The starting design was a 221-residue antibody Fv, with a heavy chain (HC) and a light chain (LC), set against helices and strands of an ArsR/SmtB family metalloregulator from the Bacillus amyloliquefaciens group. All structures and binding effects described here were computed, not measured. Numbering runs sequentially along each chain.

Target: MEKAEINHIIDFLKLLSDKSKFKILILLSHKKMYANEIAEQLNLTNATISHHMRILTLQGLVESTRNQNKTYYYLNSSKFDSLLNGLLKKFKAVPGLDGDE

Starting design: VH: EVKLHQSGAELVNPGASVKISCKAPGYSSTLGLIEWVKQRPGHGLEWIGEIKSSSGKTNYNEKFKDKATFTADTSSNTAYMQLSSLTSDDSAVYYCAKYDYPYWGQGTTVTVSS VL: DIELTQSPSSMYASLGERVTITCKASQDVDDKVNWFQQKPGKSPKTLIYHATLLDDGVPSRFSGSGSGQDYSLIISSLEFEDMGIYYCLQYDSIPDTFGGGTKLELK

A model of the two together, with the target as the first chain:
């Protein structure tokens, strides 16, 4: 494991520790959404959503696409899964994590 | 920190083409949705268009649809803009930026000689 | 295309002065306005995004306000390093469009 990979896993965990970002990622794991839809569903302002989406997009966990005069967001599933698998790989040798030997 | 690095300055003849690169360096950086912007000396900023690096989907400003062609290579995390049939009006600084503009590339100066 | 009319096109201001630069859009842009600073020979640097949000690393003397069609960039107390050209941008509708710029000079 390289130091850079461990640092990216830690940065991922830091992002997940924010309740709003965590809820956004859960919502986007189910479907693509416009920013105002996310704001309505989480009862947050559009400005707050813009802040979170800027960070999540810069970290590569979320992608954006423009459709005429609207921007919608979706989860970068491959990056999300890669970071989760990297975390699980760190713990696979520990007894009890897998329930085997 | 996430930054965009562009290819170096170009001095080219009229009628030629040039291809400008925009790379998102770093271990976990993603290219994402990349914007291209033109700035002429003494003129403002003009949006050329954008490319979604993962799908190759593009949106061009109608003014530039016959001038600029966008491509992206996700394996190298690099976006490209090709400018064709160059004239003196194409002499400018060209920027790439990520969508909603958190970061700008350092700019690429294109000079079309007479 | 959405037009952004920036005012003034240039201005002189003294150190410590409060500076206000305005950007009027030809239609409602849903607060999707960014403000940039550009120094000679440098790329633009984002100051404000989504009309009011201060970008990372930007001094707190910068702020943004507005809604609908009318937006402002405010420098609460001008410093020497704030000289340069300021641009607004709308990214609500394709094509993205920029204001004409405001050159800020020391009085």
């Amino acid at each position: 494991m390289e130091k850079a990979e461990i640092n990216h896993i830690i940065d991922f965990l830091k992002l997940l520790s924010d309740k709003s970002k965590f809820k956004i990622l859960i919502l986007l794991s189910h479907k693509k959404m416009y920013a105002n839809e996310i704001a309505e569903q989480l009862n947050l302002t559009n400005a707050t959503i813009s802040h979170h989406m800027r960070i999540l997009t810069l970290q590569g966990l979320v992608e954006s696409t423009r459709n005429q005069n609207k921007t919608y967001y979706y989860l970068n599933s491959s990056k999300f899964d890669s970071l989760l698998n990297g975390l699980l790989k760190k713990f696979k040798a520990v007894p009890g994590l897998d329930g085997d030997e | 920190e996430v930054k965009l690095h562009q290819s170096g300055a170009e001095l080219v003849n009229p009628g030629a083409s040039v291809k400008i690169s925009c790379k998102a360096p770093g271990y976990s950086s993603t290219l994402g949705l990349i914007e291209w912007v033109k700035q002429r000396p003494g003129h403002g900023l003009e949006w050329i268009g954008e490319i979604k690096s993962s799908s190759g989907k593009t949106n061009y400003n109608e003014k530039f649809k016959d001038k600029a062609t966008f491509t992206a290579d996700t394996s190298s995390n690099t976006a490209y803009m090709q400018l064709s049939s160059l004239t003196s009006d194409d002499s400018a600084v060209y920027y790439c930026a990520k969508y909603d503009y958190p970061y700008w590339g350092q700019g690429t100066t294109v000079t079309v000689s007479s | 295309d959405i037009e952004l009319t920036q005012s003034p096109s240039s201005m002189y201001a003294s150190l410590g002065e409060r500076v206000t630069i305005t950007c009027k859009a030809s239609q409602d842009v849903d607060d999707k306005v960014n403000w940039f600073q550009q120094k000679p020979g440098k790329s633009p640097k984002t100051l404000i995004y989504h009309a009011t949000l201060l970008d990372d690393g930007v001094p707190s003397r910068f702020s943004g306000s507005g809604s609908g069609q009318d937006y402002s960039l405010i420098i609460s107390s001008l410093e020497f390093e704030d000289m340069g050209i300021y641009y607004c941008l709308q990214y609500d509708s394709i094509p993205d469009t920029f204001g004409g710029g405001t050159k800020l000079e020391l009085k």

Target R66 formed salt bridges with HC E35, HC E50 and LC D96, and target R54 with HC D100 and LC D55. HC P102 and Y103 covered target L58, while LC Y49, H50 and L53 lay along the helix bearing target A47, S50 and H51. The starting design served as the first baseline.

The first variant was HC Y99S + LC D96H. The tyrosine had packed against target S64, R66 and T71, and the aspartate had paired with R66. Swapping in these mutations was predicted to leave a far weaker binder. No reliable pose emerged, possibly because R66 lost a countercharge and an aromatic neighbour together.

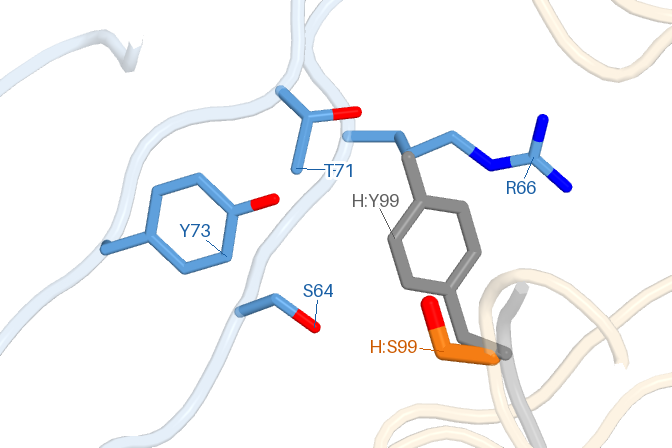
HC Y99S, laid onto the earlier pose, is shown with the old side chain gray, the new one orange and target S64, R66, T71 and Y73 blue. Throughout, dashed lines are the polar contacts of just the one model drawn; some don't hold up in repeat predictions, and the text doesn't count them.

In HC K52I + HC D100A, the lysine had formed a salt bridge with target E63 and hydrogen bonds with S64 and Y74, and the aspartate had paired with target R54. The pair was expected to weaken the complex greatly. The binder could not be placed with confidence, plausibly because both replacements offered only hydrocarbon to polar partners.

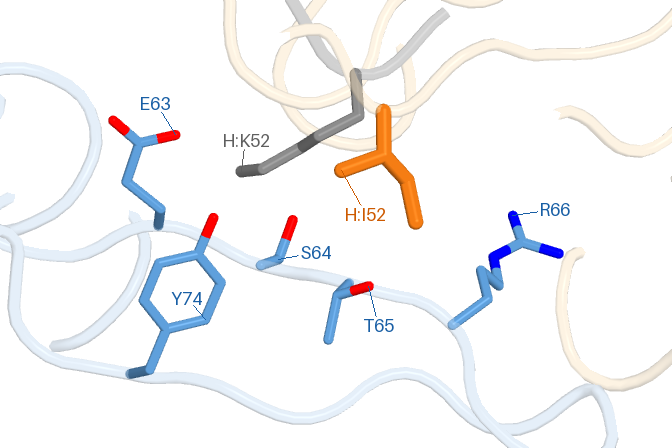
HC K52I is shown near target E63, S64 and Y74.

HC S28Y + HC S54N replaced serines that had contacted target H8 and K79, and target E63, respectively. The predicted affinity trailed that of the baseline by a wide margin. Without a dependable pose, crowding by the larger side chains remained a conjecture.

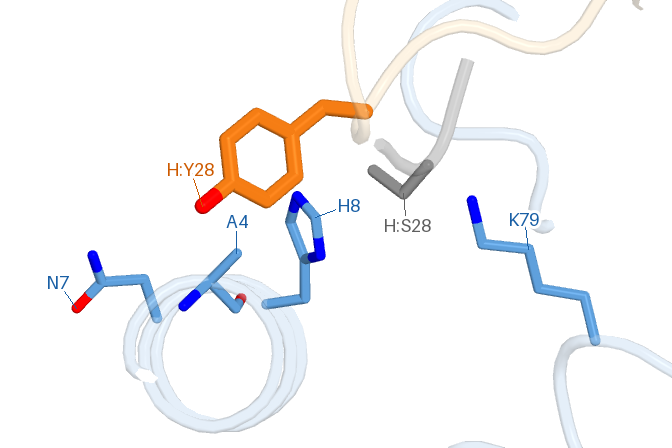
HC S28Y, laid onto the earlier pose, is shown near target H8 and K79.

HC L33N + HC K52Q altered a leucine that grazed target S64 and R66, along with the lysine paired with E63. Modelled binding improved, and the variant became the baseline. N33 only brushed target S64, and Q52 only T65. These contacts did not explain the gain, but the lysine's salt bridge appeared dispensable.

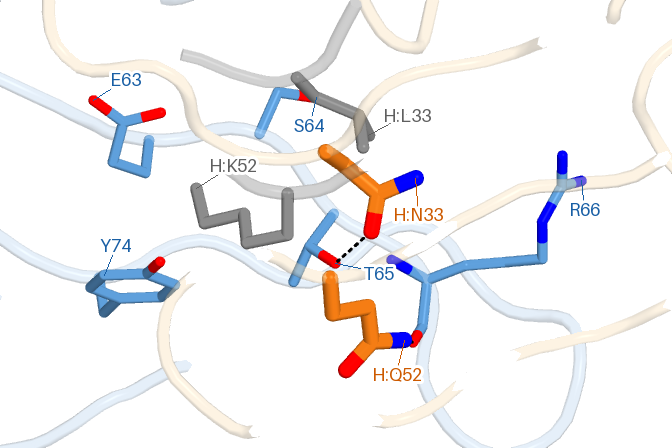
HC K52Q and HC L33N are shown beside target E63, S64, T65 and R66.

HC Q52T + HC P102Y changed that glutamine and the proline resting on target R54 and L58. Predicted affinity was about level, so the baseline stood. T52 packed against and hydrogen-bonded to target T65, while Y102 retained only L58. A gain at one position may have offset a loss at the other.

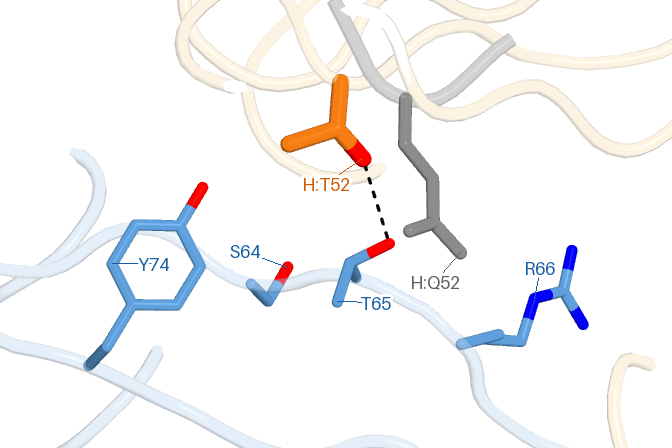
HC Q52T is shown beside target S64, T65 and Y74.

HC P102F + LC L53F altered the same proline and a leucine lying on target A47, S50 and H51. The substitutions were predicted to make a much poorer binder, and no trustworthy pose resulted. Since tyrosine had been tolerated at HC 102, the likelier difficulty was fitting a ring at LC 53 against the helix.

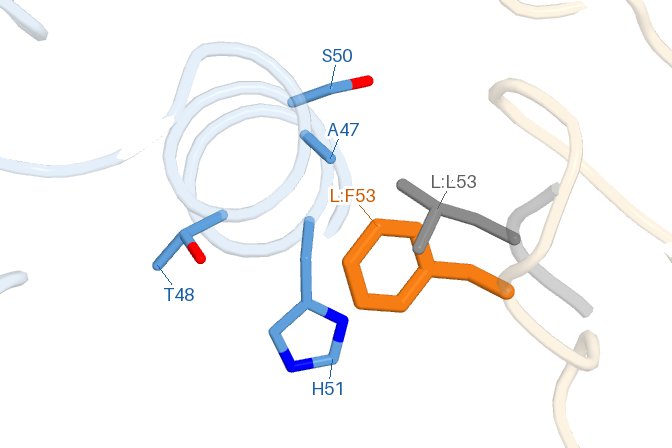
LC L53F is shown near target A47, S50 and H51.

In HC T30N + HC Q52I, the threonine had made no steady contact and the glutamine had skimmed target T65. The pair was expected to weaken the complex. N30 packed against target E63, and I52 lightly touched T65 and R66. Isoleucine, unable to donate a side-chain hydrogen bond, may have suited this polar strand poorly.

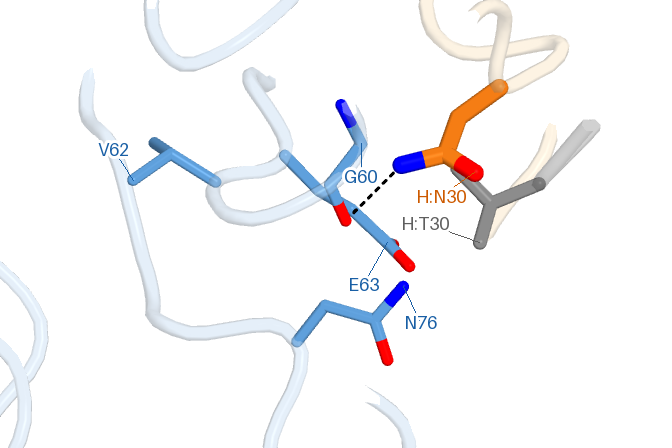
HC T30N is shown near target G60, E63 and N76.

HC S28E + LC Y49D replaced a serine grazing target K79 and a framework tyrosine packed on target H51 and R54. The computed affinity fell far short of the baseline's. No credible pose was found. Although both acids were introduced near basic residues, charge probably could not replace the ring's broad contact.

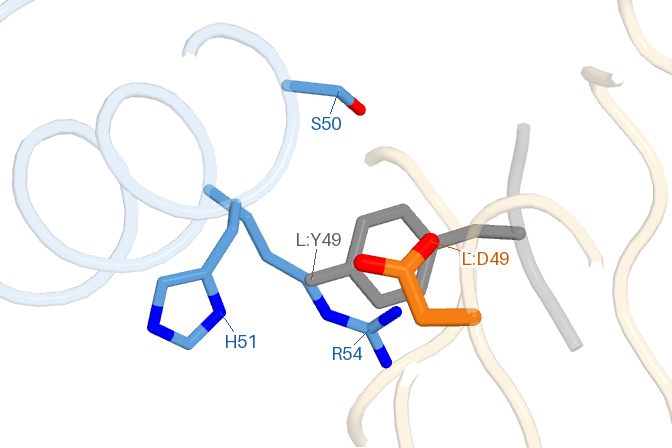
LC Y49D is shown near target S50, H51 and R54.

HC S28P + HC T30H revisited the serine near target K79 and the unengaged threonine. Predicted binding improved, and both mutations were carried forward. P28 packed against target Q59, while H30 lay on G60 and hydrogen-bonded to E63. HC Y27 also gained a hydrogen bond to target D11. Proline may have stiffened the loop while histidine anchored it, though neither was tested alone.

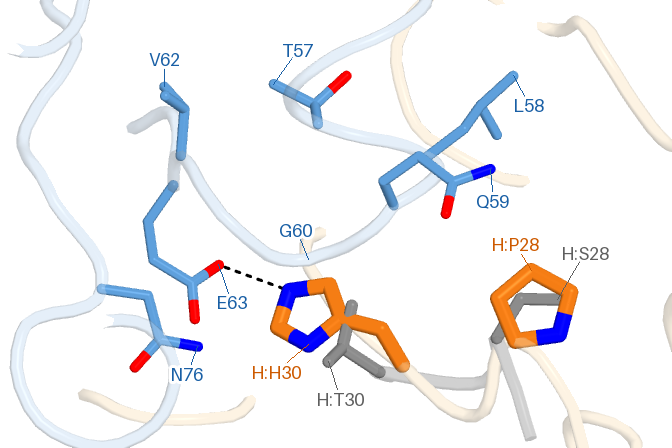
HC T30H and HC S28P are shown near target Q59, G60 and E63, with the old binder laid onto the new pose.

HC Y101F + LC D55W changed a tyrosine at the fringe of target R54 and an aspartate salt-bridged to it. The variant showed a large predicted loss of affinity. F101 packed on target L58 and W55 on R54, but the HC E35 salt bridge to target R66 disappeared. Packing seemed a poor substitute for charge pairing.

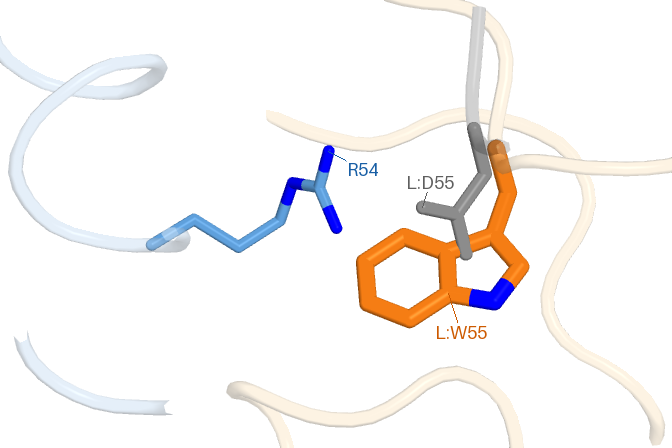
LC D55W is shown beside target R54.

HC Y101F + LC K32D combined the same tyrosine mutation with charge reversal at a lysine lacking steady target contact. These were predicted to leave a far weaker binder. F101 only grazed target R54 and D32 remained unengaged, yet HC E35 again lost R66 and HC Y99 left target T71, as in the preceding variant. The shared mutation suggested a structural role for the Y101 hydroxyl, without proving one.

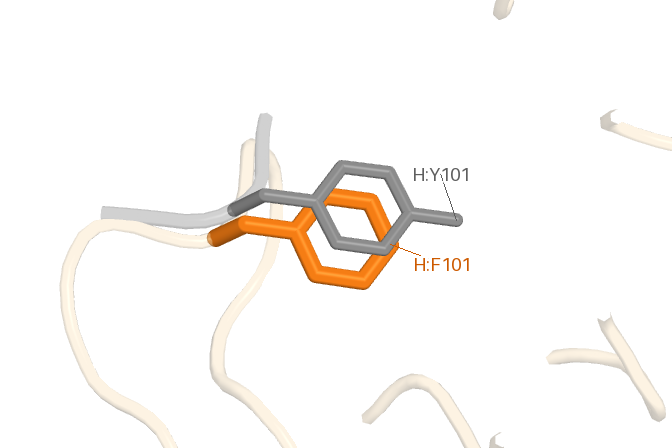
HC Y101F is shown with no target residue close enough to be drawn.

In HC H30P + LC I94S, the histidine had engaged target G60 and E63, and the isoleucine had packed on target R66 while its backbone bonded to N69. The pair was expected to weaken the complex. P30 kept only G60, S94 kept only N69, and HC E35 lost its salt bridge. New contacts elsewhere apparently failed to make up for the reduced hold on E63 and R66.

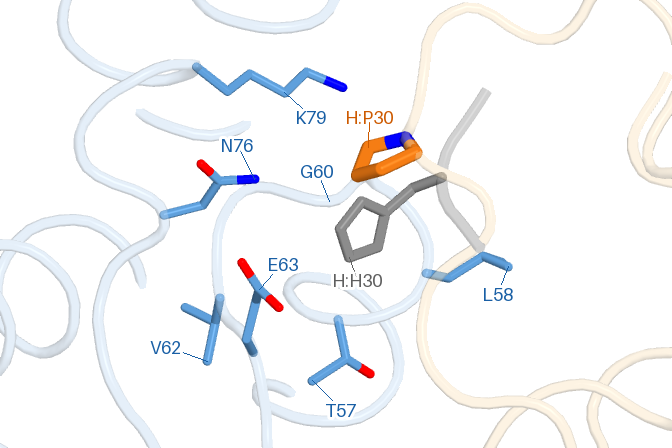
HC H30P is shown near target G60 and E63.

HC Y99T + LC Y91T replaced one tyrosine contacting target S64 and T71 and another whose backbone bonded to target R66. The predicted affinity exceeded that of the baseline, which this variant replaced. T99 merely brushed S64, T91 kept the backbone bond, and HC S54 gained a hydrogen bond to target Y74, while HC Q52 lost one to E63. Smaller side chains may have eased crowding around R66. The result also pointed to LC D96H as the likelier liability in the first variant.

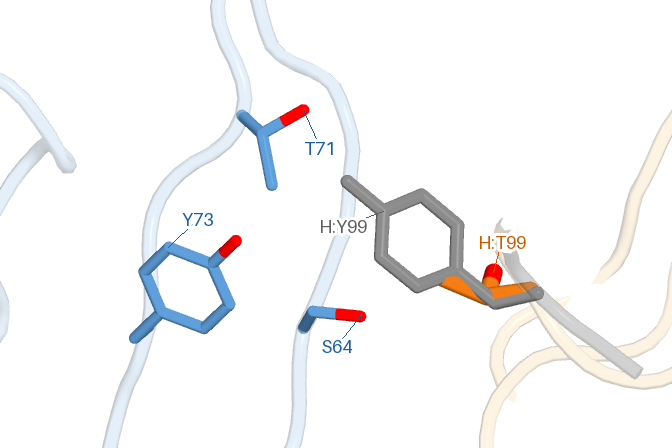
HC Y99T is shown near target S64, T71 and Y73.

HC D100G + HC P102E altered the aspartate paired with target R54 and the proline covering R54 and L58. Modelled binding deteriorated. G100 kept the backbone hydrogen bond and E102 took over the salt bridge, but its position no longer packed on L58, and HC E35 lost target R66. Moving the charge probably cost both nonpolar contact and loop rigidity.

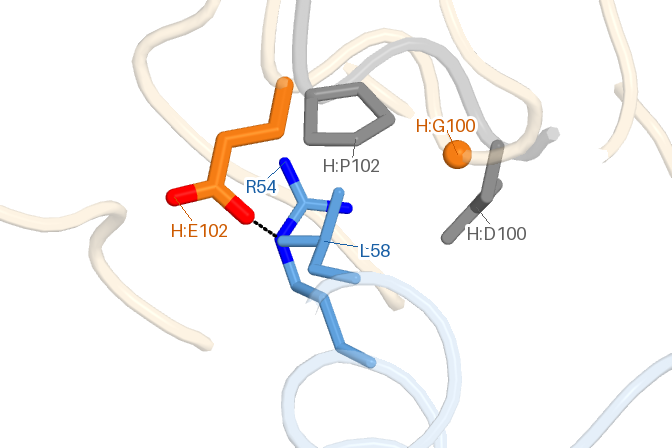
HC P102E and HC D100G are shown beside target R54 and L58.

HC Q52L + LC T91Y changed the glutamine, by then bonded to the backbone of target S64, and the threonine whose backbone held R66. The outcome was a large predicted loss of affinity. L52 packed on target T65 and Y91 kept the backbone bond, but HC K57 lost its bond to R66, and R54 lost the HC D100 salt bridge and P102 packing. A nonpolar residue at HC 52, renewed bulk at LC 91, or both may have shifted the binder.

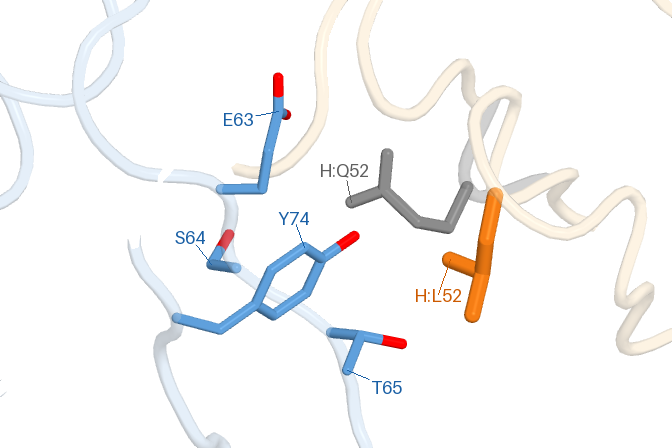
HC Q52L is shown near target E63, S64, T65 and Y74.

The best design carried HC S28P + T30H + L33N + K52Q + Y99T and LC Y91T. Its interface was modelled with confidence, and its predicted binding was far better than at the start.

Final design: VH: EVKLHQSGAELVNPGASVKISCKAPGYPSHLGNIEWVKQRPGHGLEWIGEIQSSSGKTNYNEKFKDKATFTADTSSNTAYMQLSSLTSDDSAVYYCAKTDYPYWGQGTTVTVSS VL: DIELTQSPSSMYASLGERVTITCKASQDVDDKVNWFQQKPGKSPKTLIYHATLLDDGVPSRFSGSGSGQDYSLIISSLEFEDMGIYYCLQTDSIPDTFGGGTKLELK

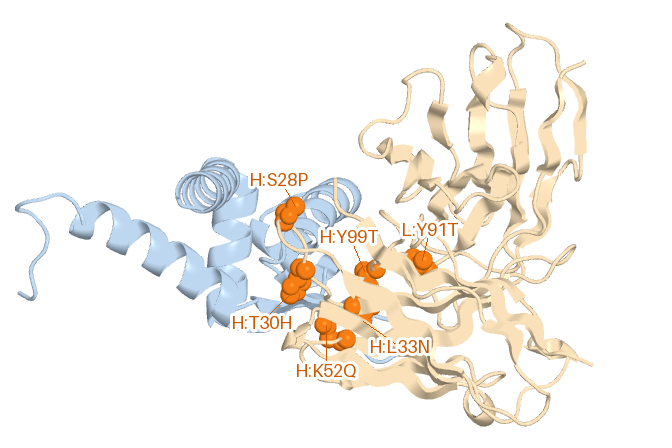
The final complex is shown with the target pale blue, the binder pale orange and the side chains that differ from the start as orange spheres.

The predictions favored acidic partners for the target's arginines: HC E35, HC E50 and LC D96 for R66, and HC D100 and LC D55 for R54. They favored nonpolar cover of target L58 by HC P102 and Y103, of R66 by LC I94, and of the H51 helix by LC Y49 and L53. Along target Q59 to T65, the preferred arrangement was proline at HC 28, histidine at HC 30 and neutral polar residues at HC 33 and 52, accompanied by compact threonines at HC 99 and LC 91. Because mutations came in pairs, these preferences remained inferences. The changes to avoid, on this evidence, were removing the arginines' acidic partners, placing an aliphatic residue at HC 52, shrinking LC Y49, enlarging LC L53 and removing the hydroxyl of HC Y101.